# DUF3024 Domain-Containing Protein: Questions at an Antibody Interface

Target, the bacterial DUF3024 domain-containing protein: MALTEVQRAQVDKLLTAYCAKRVPPAVQPKVRLGYRIEGNAVILFEERPAFQPPHDWQELVIAKFTYVGTKREWQLYCQHRDLRWHSYQALPAASSFAKLLDEVDADPTGIFWG

Starting antibody, heavy and light variable chains, each numbered sequentially: VH: QVQLQETGGGLVQPGGSMKISCVTSGFKLSDKSLSWVRQSPGKGLEWVAEIEPKMFDYTTYYAPSVKGRFTVSRDDSQNMVYLQMNNLRAEDTGIYYCAQTALRTVPLKYWGQGTTVTVSS VL: DIVLTQTPLTLPVSPGQRATISCRASQSLLKQNRNFLNWYQQKPGQPPKLLVHAASELASGVPARFSGSGSGTDFTLTIHPVEPEDFATYYCQQTLSDTLTFGGGTKLEIK

Every structure here is modelled, and whether a swap raises, lowers or preserves binding is likewise computed, not measured.

## Heavy CDR-H1 and light CDR-L1

Q: Heavy D31 sits in CDR-H1, where it packs against the target's T109. The starting design is the first incumbent. True or false: swapping heavy D31->Y would boost the binder's predicted affinity for the target.

A: True; predicted affinity goes up, and Y31 joins the incumbent. The new side chain stays against T109 and also reaches the target's A90 and P108. The likely reason is size: a broad aromatic ring can cover more surface than a short acidic chain.

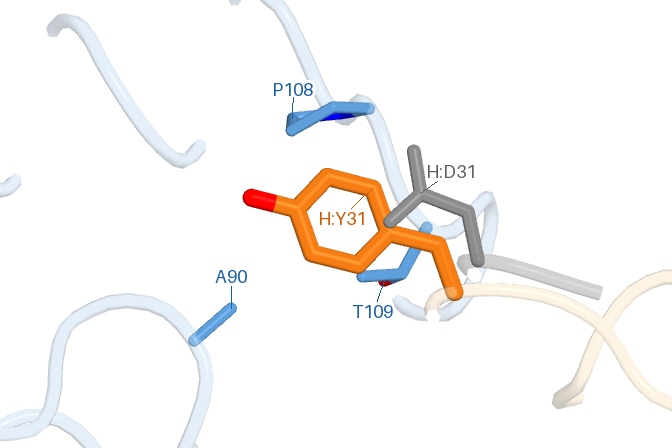
Heavy D31->Y beside the target's A90, P108 and T109, with the old side chain in gray, the new one in orange and the target in blue. Throughout, dashed lines are the polar contacts of just the one model drawn; the text follows the consensus of the predictions, so the two can differ.

Q: In light CDR-L1, N33 hydrogen-bonds through its side chain to the backbone of the target's R48, P49 and F51, and packs on A50 and Q58. Its neighbor N35 only grazes F51. What does the double swap light N33->Y/N35->H do to predicted binding?

A: Nothing notable; binding is expected to hold steady, and the incumbent stays. Y33 keeps Q58 but gives up A50 and all three hydrogen bonds. H35 now packs on F51, while light L30 leaves it, and heavy V106 picks up R81. Perhaps the gains offset the losses, but the contacts don't settle it.

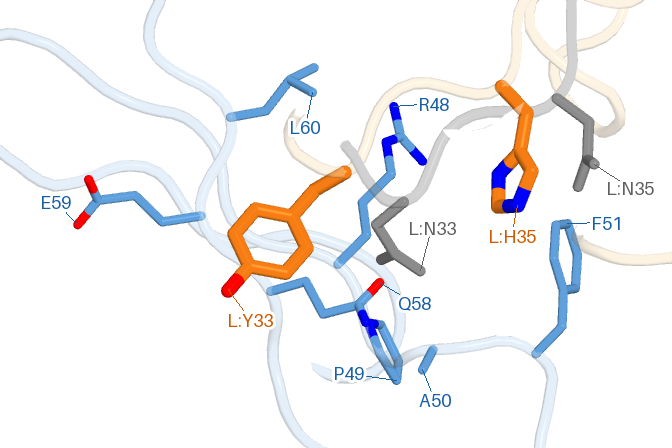
Light N33->Y/N35->H near the target's R48, P49, A50, F51, Q58, E59 and L60.

## Heavy loops around H80, R81 and G110

Q: Heavy F56, in CDR-H2, packs on the target's H80, H86 and I111. What's the predicted binding outcome of heavy F56->L?

A: A reduction, so F56 stays. L56 still packs on H80 but loses H86 and I111, and heavy E52 drops its hydrogen bond to H80. Heavy M55 gains T109 and I111, and heavy L103 gains T109, evidently without making up the difference. Leucine is smaller and has no aromatic ring, which probably leaves this patch less well covered.

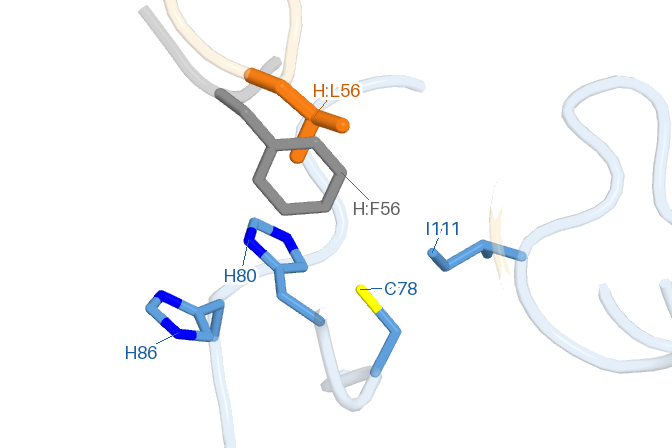
Heavy F56->L beside the target's C78, H80, H86 and I111.

Q: Heavy E50, in CDR-H2, forms a salt bridge with the target's R81, while heavy A102, in CDR-H3, packs on G114. True or false: heavy E50->R/A102->L would boost the binder's predicted affinity.

A: False; predicted affinity stays level, and neither swap is kept. R50 finds no steady partner, as expected when a positive charge replaces the one that paired with R81. L102 keeps G114 and adds G110. Elsewhere, L103 gains T109 and M55 gains I111, but M55 loses Y88 and its own backbone's hydrogen bond to Q89, and E52 loses its hydrogen bond to H80. This mutant can't tell us what either swap does alone.

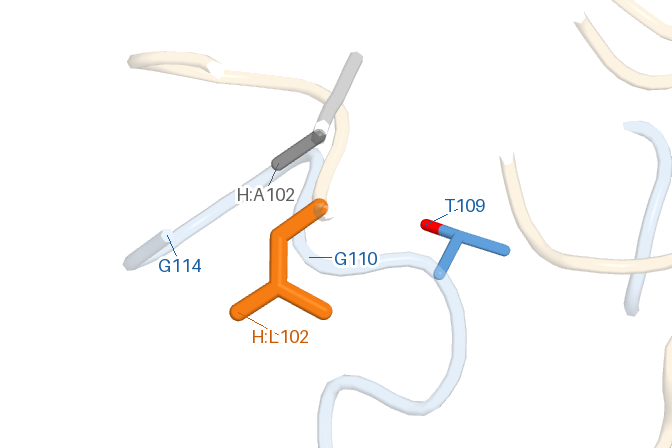
Heavy A102->L, one of the two swaps, beside the target's T109, G110 and G114.

Q: Heavy Y31 covers the target's A90, P108 and T109. Heavy R104, in CDR-H3, hydrogen-bonds through its side chain to the backbone of V61 and packs on I111. What does heavy Y31->R/R104->K do to predicted binding?

A: It weakens binding by a large margin, and the incumbent stands. R31 holds only T109. K104 keeps both of the old contacts and adds backbone pairing with G110, while M55's backbone loses its hydrogen bond to Q89. The visible loss is mostly at 31, where arginine lacks the tyrosine ring, but the pair leaves the blame unproven.

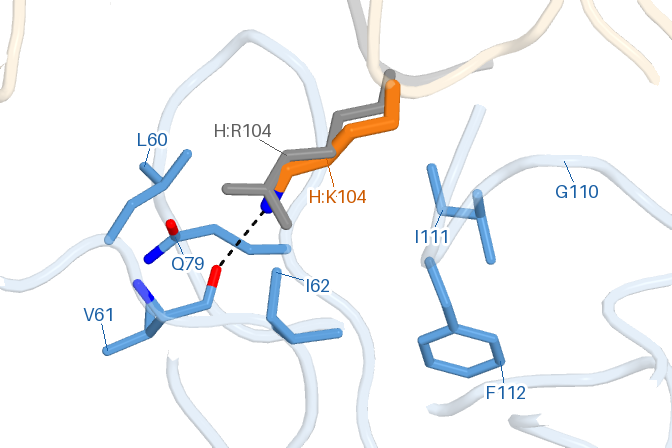
Heavy R104->K, one of the two swaps, near the target's L60, V61, I62, Q79, G110, I111 and F112.

## Light CDR-L1 near F51, heavy CDR-H3 near R81

Q: Light L30 packs on the target's F51, and light N35 barely meets that same residue. What's the predicted binding outcome of light L30->A/N35->F?

A: No meaningful shift; the incumbent is unchanged. Neither A30 nor F35 makes a steady contact, and N33 loses its hydrogen bonds to the backbone of R48, P49 and F51. In return, heavy K32 packs on T109, light R34 on L60 and light F36 on L83. Alanine is probably too short to reach F51, yet the prediction hardly registers the loss.

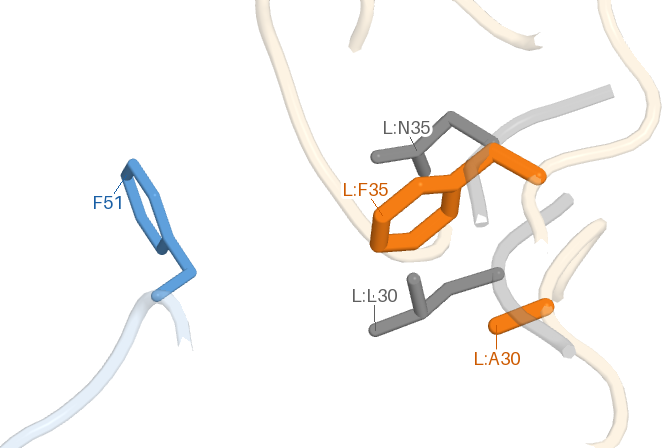
Light L30->A/N35->F beside the target's F51.

Q: Heavy A102 packs on the target's G114, and heavy V106, also in CDR-H3, has no steady contact. True or false: heavy A102->G/V106->R would boost the binder's predicted affinity.

A: True; predicted affinity goes up, and both swaps are carried forward. G102 touches nothing steadily, while R106 packs on the target's R81 even though the two charges are alike. Arginine's length probably lets it reach a surface that valine can't. Still, the swaps arrive together, so the credit stays shared.

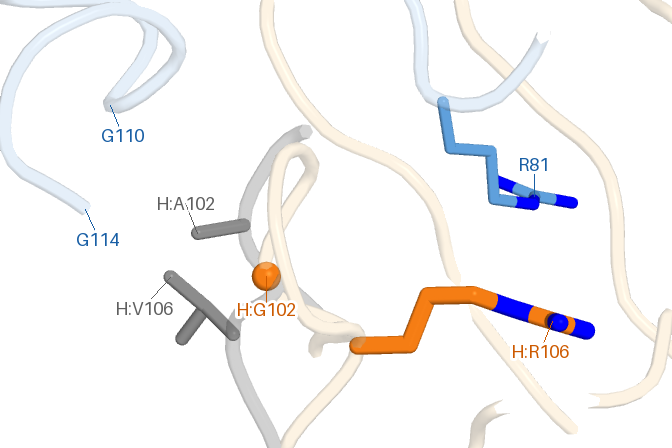
Heavy A102->G/V106->R near the target's R81, G110 and G114.

## Heavy CDR-H2 and CDR-H1, with light N35

Q: In the new incumbent, heavy F56 packs on the target's C78, H80, H86 and I111. What does heavy F56->P do to predicted binding?

A: It weakens binding severely, and F56 remains. P56 holds on to H80 alone, and neighboring E52 loses both its packing and its hydrogen bond there. L103 gains G110. Proline is small and non-aromatic, so it likely leaves much of this patch uncovered.

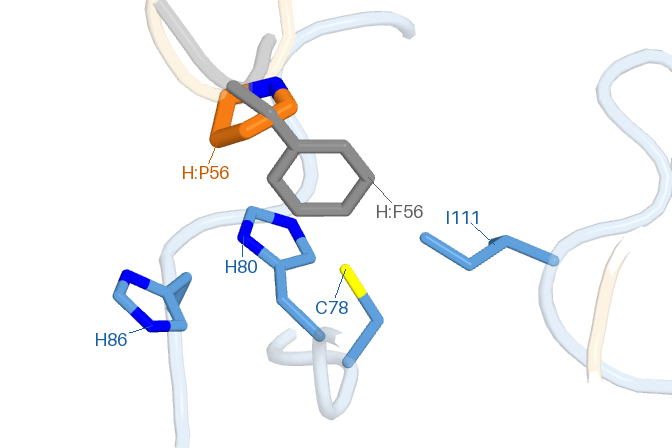
Heavy F56->P beside the target's C78, H80, H86 and I111.

Q: Heavy K32, in CDR-H1, hydrogen-bonds through its side chain to the backbone of the target's P108 and T109. What's the predicted binding outcome of heavy K32->W?

A: A reduction, and a large one, so K32 stays. W32 packs on T109 but makes neither hydrogen bond; heavy R104 gains one to the backbone of F112. The likely cost is polarity: a bulky, mostly nonpolar ring replaces a flexible charged chain that was meeting polar backbone.

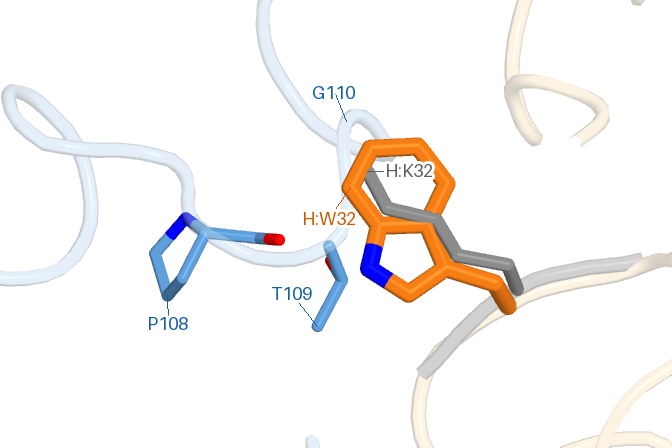
Heavy K32->W beside the target's P108, T109 and G110.

Q: Light N35, in CDR-L1, merely brushes the target's F51. True or false: light N35->S would boost the binder's predicted affinity.

A: False; predicted affinity stays level, and N35 is retained. S35 has no steady contact with the target. The old side chain was doing so little here that there was probably not much to lose.

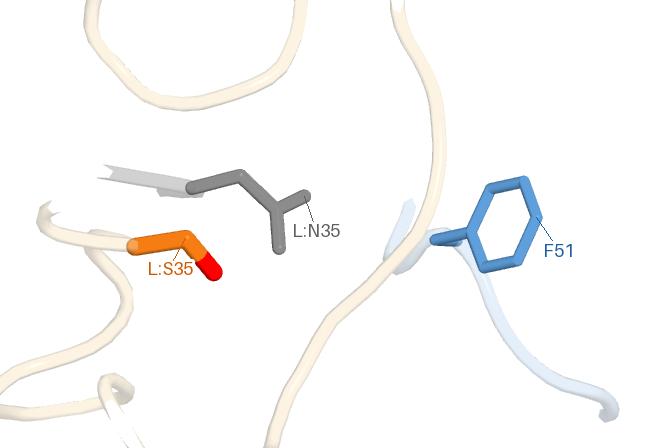
Light N35->S beside the target's F51.

Q: Heavy Y31 still packs on the target's A90, P108 and T109. What does heavy Y31->N do to predicted binding?

A: It weakens binding, and Y31 stays. N31 touches T109 but neither A90 nor P108. Asparagine is small and polar, so it probably can't spread across the patch as tyrosine does.

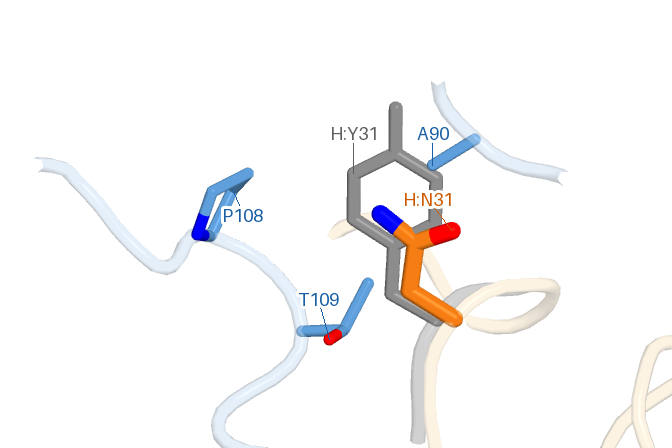
Heavy Y31->N beside the target's A90, P108 and T109.

## Both chains around E46, V61 and L83

Q: Heavy R104 hydrogen-bonds to the backbone of the target's V61, and light E57, in CDR-L2, forms a salt bridge with R48. What's the predicted binding outcome of heavy R104->K/light E57->R?

A: An improvement; both swaps enter the incumbent. K104 keeps the V61 bond and now packs on Q79 and L83. R57 trades the salt bridge with R48 for one with E46, and packs on R48 despite the like charge. Light Q32 gains hydrogen bonds to Q79 and the backbone of L83, and light R34 gains one to the backbone of V61. An acidic partner within reach probably makes arginine workable at 57, but neither swap is isolated.

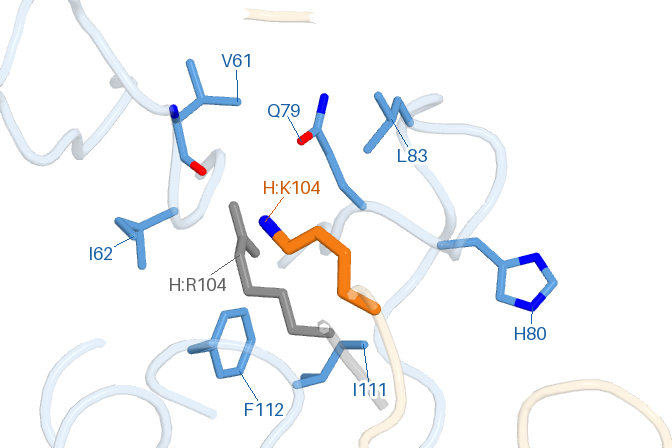
Heavy R104->K, one of the two swaps, near the target's V61, I62, Q79, H80, L83, I111 and F112.

Q: Light K31 and light F36, both in CDR-L1, pack on the target's L83. True or false: light K31->R/F36->L would boost the binder's predicted affinity.

A: False; predicted affinity stays level, and the incumbent holds. R31 just grazes R81, and L36 reaches nothing steadily. Heavy E50 loses its salt bridge with R81, and K104 exchanges the backbone of V61 for that of I111 and leaves Q79. Heavy F56 gains C78 and H86. The contacts don't explain why so much rearrangement costs so little.

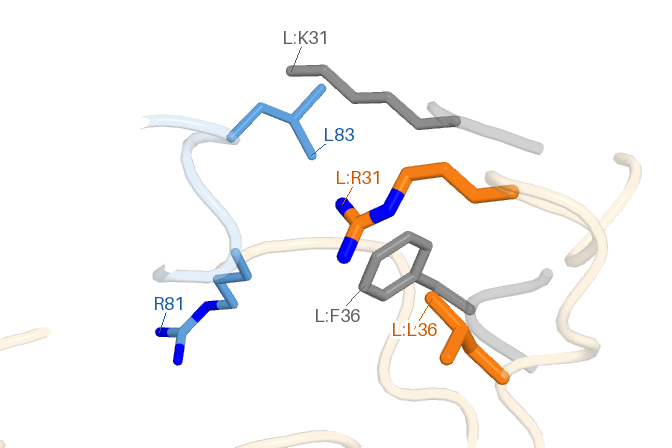
Light K31->R/F36->L near the target's R81 and L83.

Q: Heavy K109, in CDR-H3, hydrogen-bonds through its side chain to the backbone of the target's G114. Light D98, in CDR-L3, forms a salt bridge with R81. What does heavy K109->P/light D98->L do to predicted binding?

A: It weakens binding, and both original residues stay. P109 and L98 make no steady contact. K104 also loses V61 and Q79, and M55 loses I111, while F56 gains H86 and light L30 gains F51 and Q52. Neither new side chain is charged or able to hydrogen-bond, which plausibly explains the drop, though not how the two swaps share it.

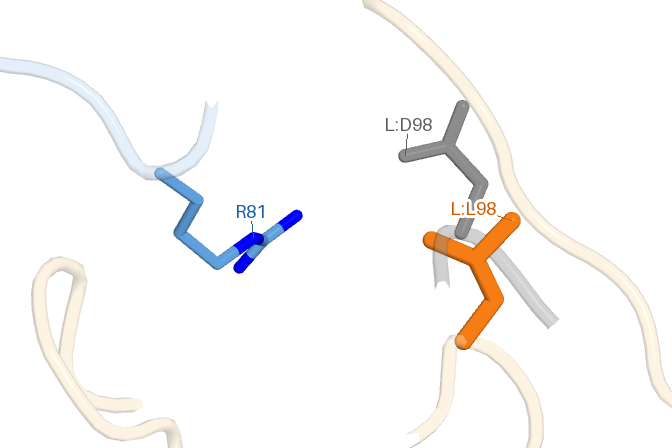
Light D98->L, one of the two swaps, beside the target's R81.

## Heavy CDR-H1 and CDR-H3 at T109 and R81

Q: Heavy Y31 packs on the target's A90, P108 and T109, and heavy K32 hydrogen-bonds to the backbone of T109. What's the predicted binding outcome of heavy Y31->D/K32->H?

A: A reduction, again a large one, and the incumbent remains. D31 keeps only A90, and H32 packs on T109 without the hydrogen bond. The whole modelled pose shifts: E50 and Y61 lose R81, and M55 loses I111, while F56 gains H86, L103 pairs with T109 through backbone, and K104 bonds to the backbone of Q79. Losing the tyrosine ring probably hurts, but the shift blurs any finer explanation.

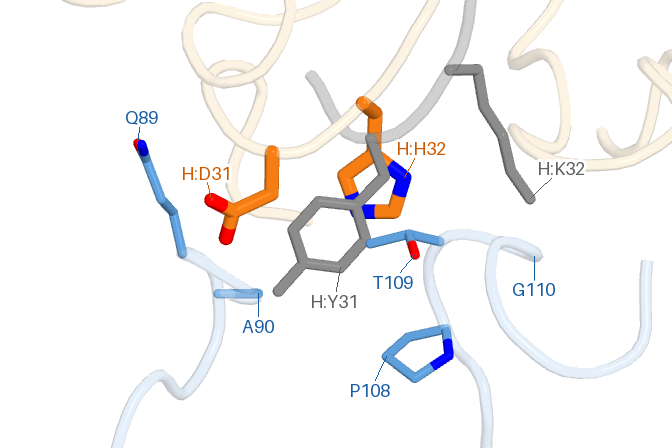
Heavy Y31->D/K32->H near the target's Q89, A90, P108, T109 and G110.

Q: Heavy R106 packs on the target's R81 despite the like charge. True or false: heavy R106->S would boost the binder's predicted affinity.

A: False; predicted affinity goes down, and R106 stays. S106 does hydrogen-bond to R81, but K104 loses L83 and light Q32 loses its bonds to Q79 and L83. F56 gains H86. Serine is much shorter, so the reach of arginine probably matters more here than avoiding the like charge.

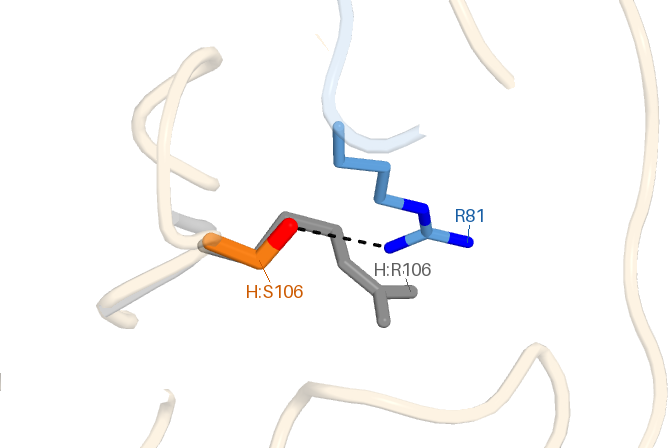
Heavy R106->S beside the target's R81.

The last incumbent is therefore the overall best: heavy D31->Y/A102->G/R104->K/V106->R with light E57->R. It is predicted to bind far better than the starting design, through a confidently modelled interface.

Best design, heavy and light variable chains: VH: QVQLQETGGGLVQPGGSMKISCVTSGFKLSYKSLSWVRQSPGKGLEWVAEIEPKMFDYTTYYAPSVKGRFTVSRDDSQNMVYLQMNNLRAEDTGIYYCAQTGLKTRPLKYWGQGTTVTVSS VL: DIVLTQTPLTLPVSPGQRATISCRASQSLLKQNRNFLNWYQQKPGQPPKLLVHAASRLASGVPARFSGSGSGTDFTLTIHPVEPEDFATYYCQQTLSDTLTFGGGTKLEIK

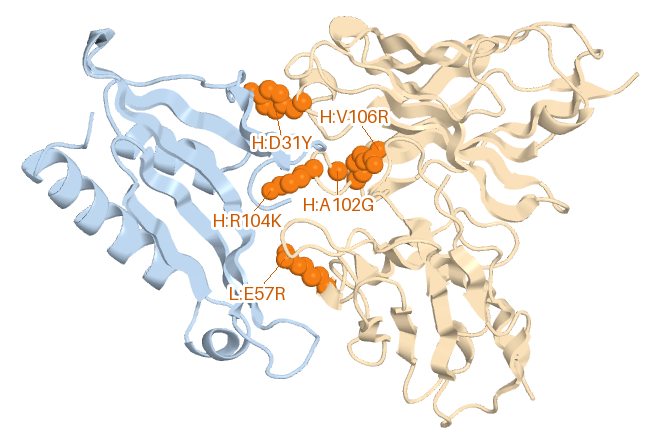
The whole final complex, with the target in pale blue, the binder in pale orange and the side chains that differ from the start as orange spheres.

## What this target wants from a binder

The predictions favor a heavy chain that carries much of the interface. At 31 they favor tyrosine, spread over A90, P108 and T109; aspartate and asparagine each do worse in single swaps, and arginine fares badly in a pair. At 32 they favor lysine, bonded to the backbone near T109, over tryptophan. At 56 they favor phenylalanine against H80 and I111; leucine costs affinity and proline costs more.

Around R81, arginine at heavy 106 is favored over serine, so a like charge is no automatic veto when a long side chain can pack. Acidic residues at heavy 50 and light 98 suit R81 by charge, but the evidence is mixed: a mutant without E50 holds level, and D98 is tested only alongside K109, with a loss.

Other lessons stay tied to their pairs. Lysine at heavy 104 and arginine at light 57 improve the prediction together, and glycine at heavy 102 is never separated from R106. Light 35 tolerates serine, and the paired swaps at light 30, 31, 33 and 36 leave predicted binding level, so these look like less sensitive positions. What the predictions advise against is shrinking the aromatic residues at heavy 31 and 56, or giving up the lysine at heavy 32.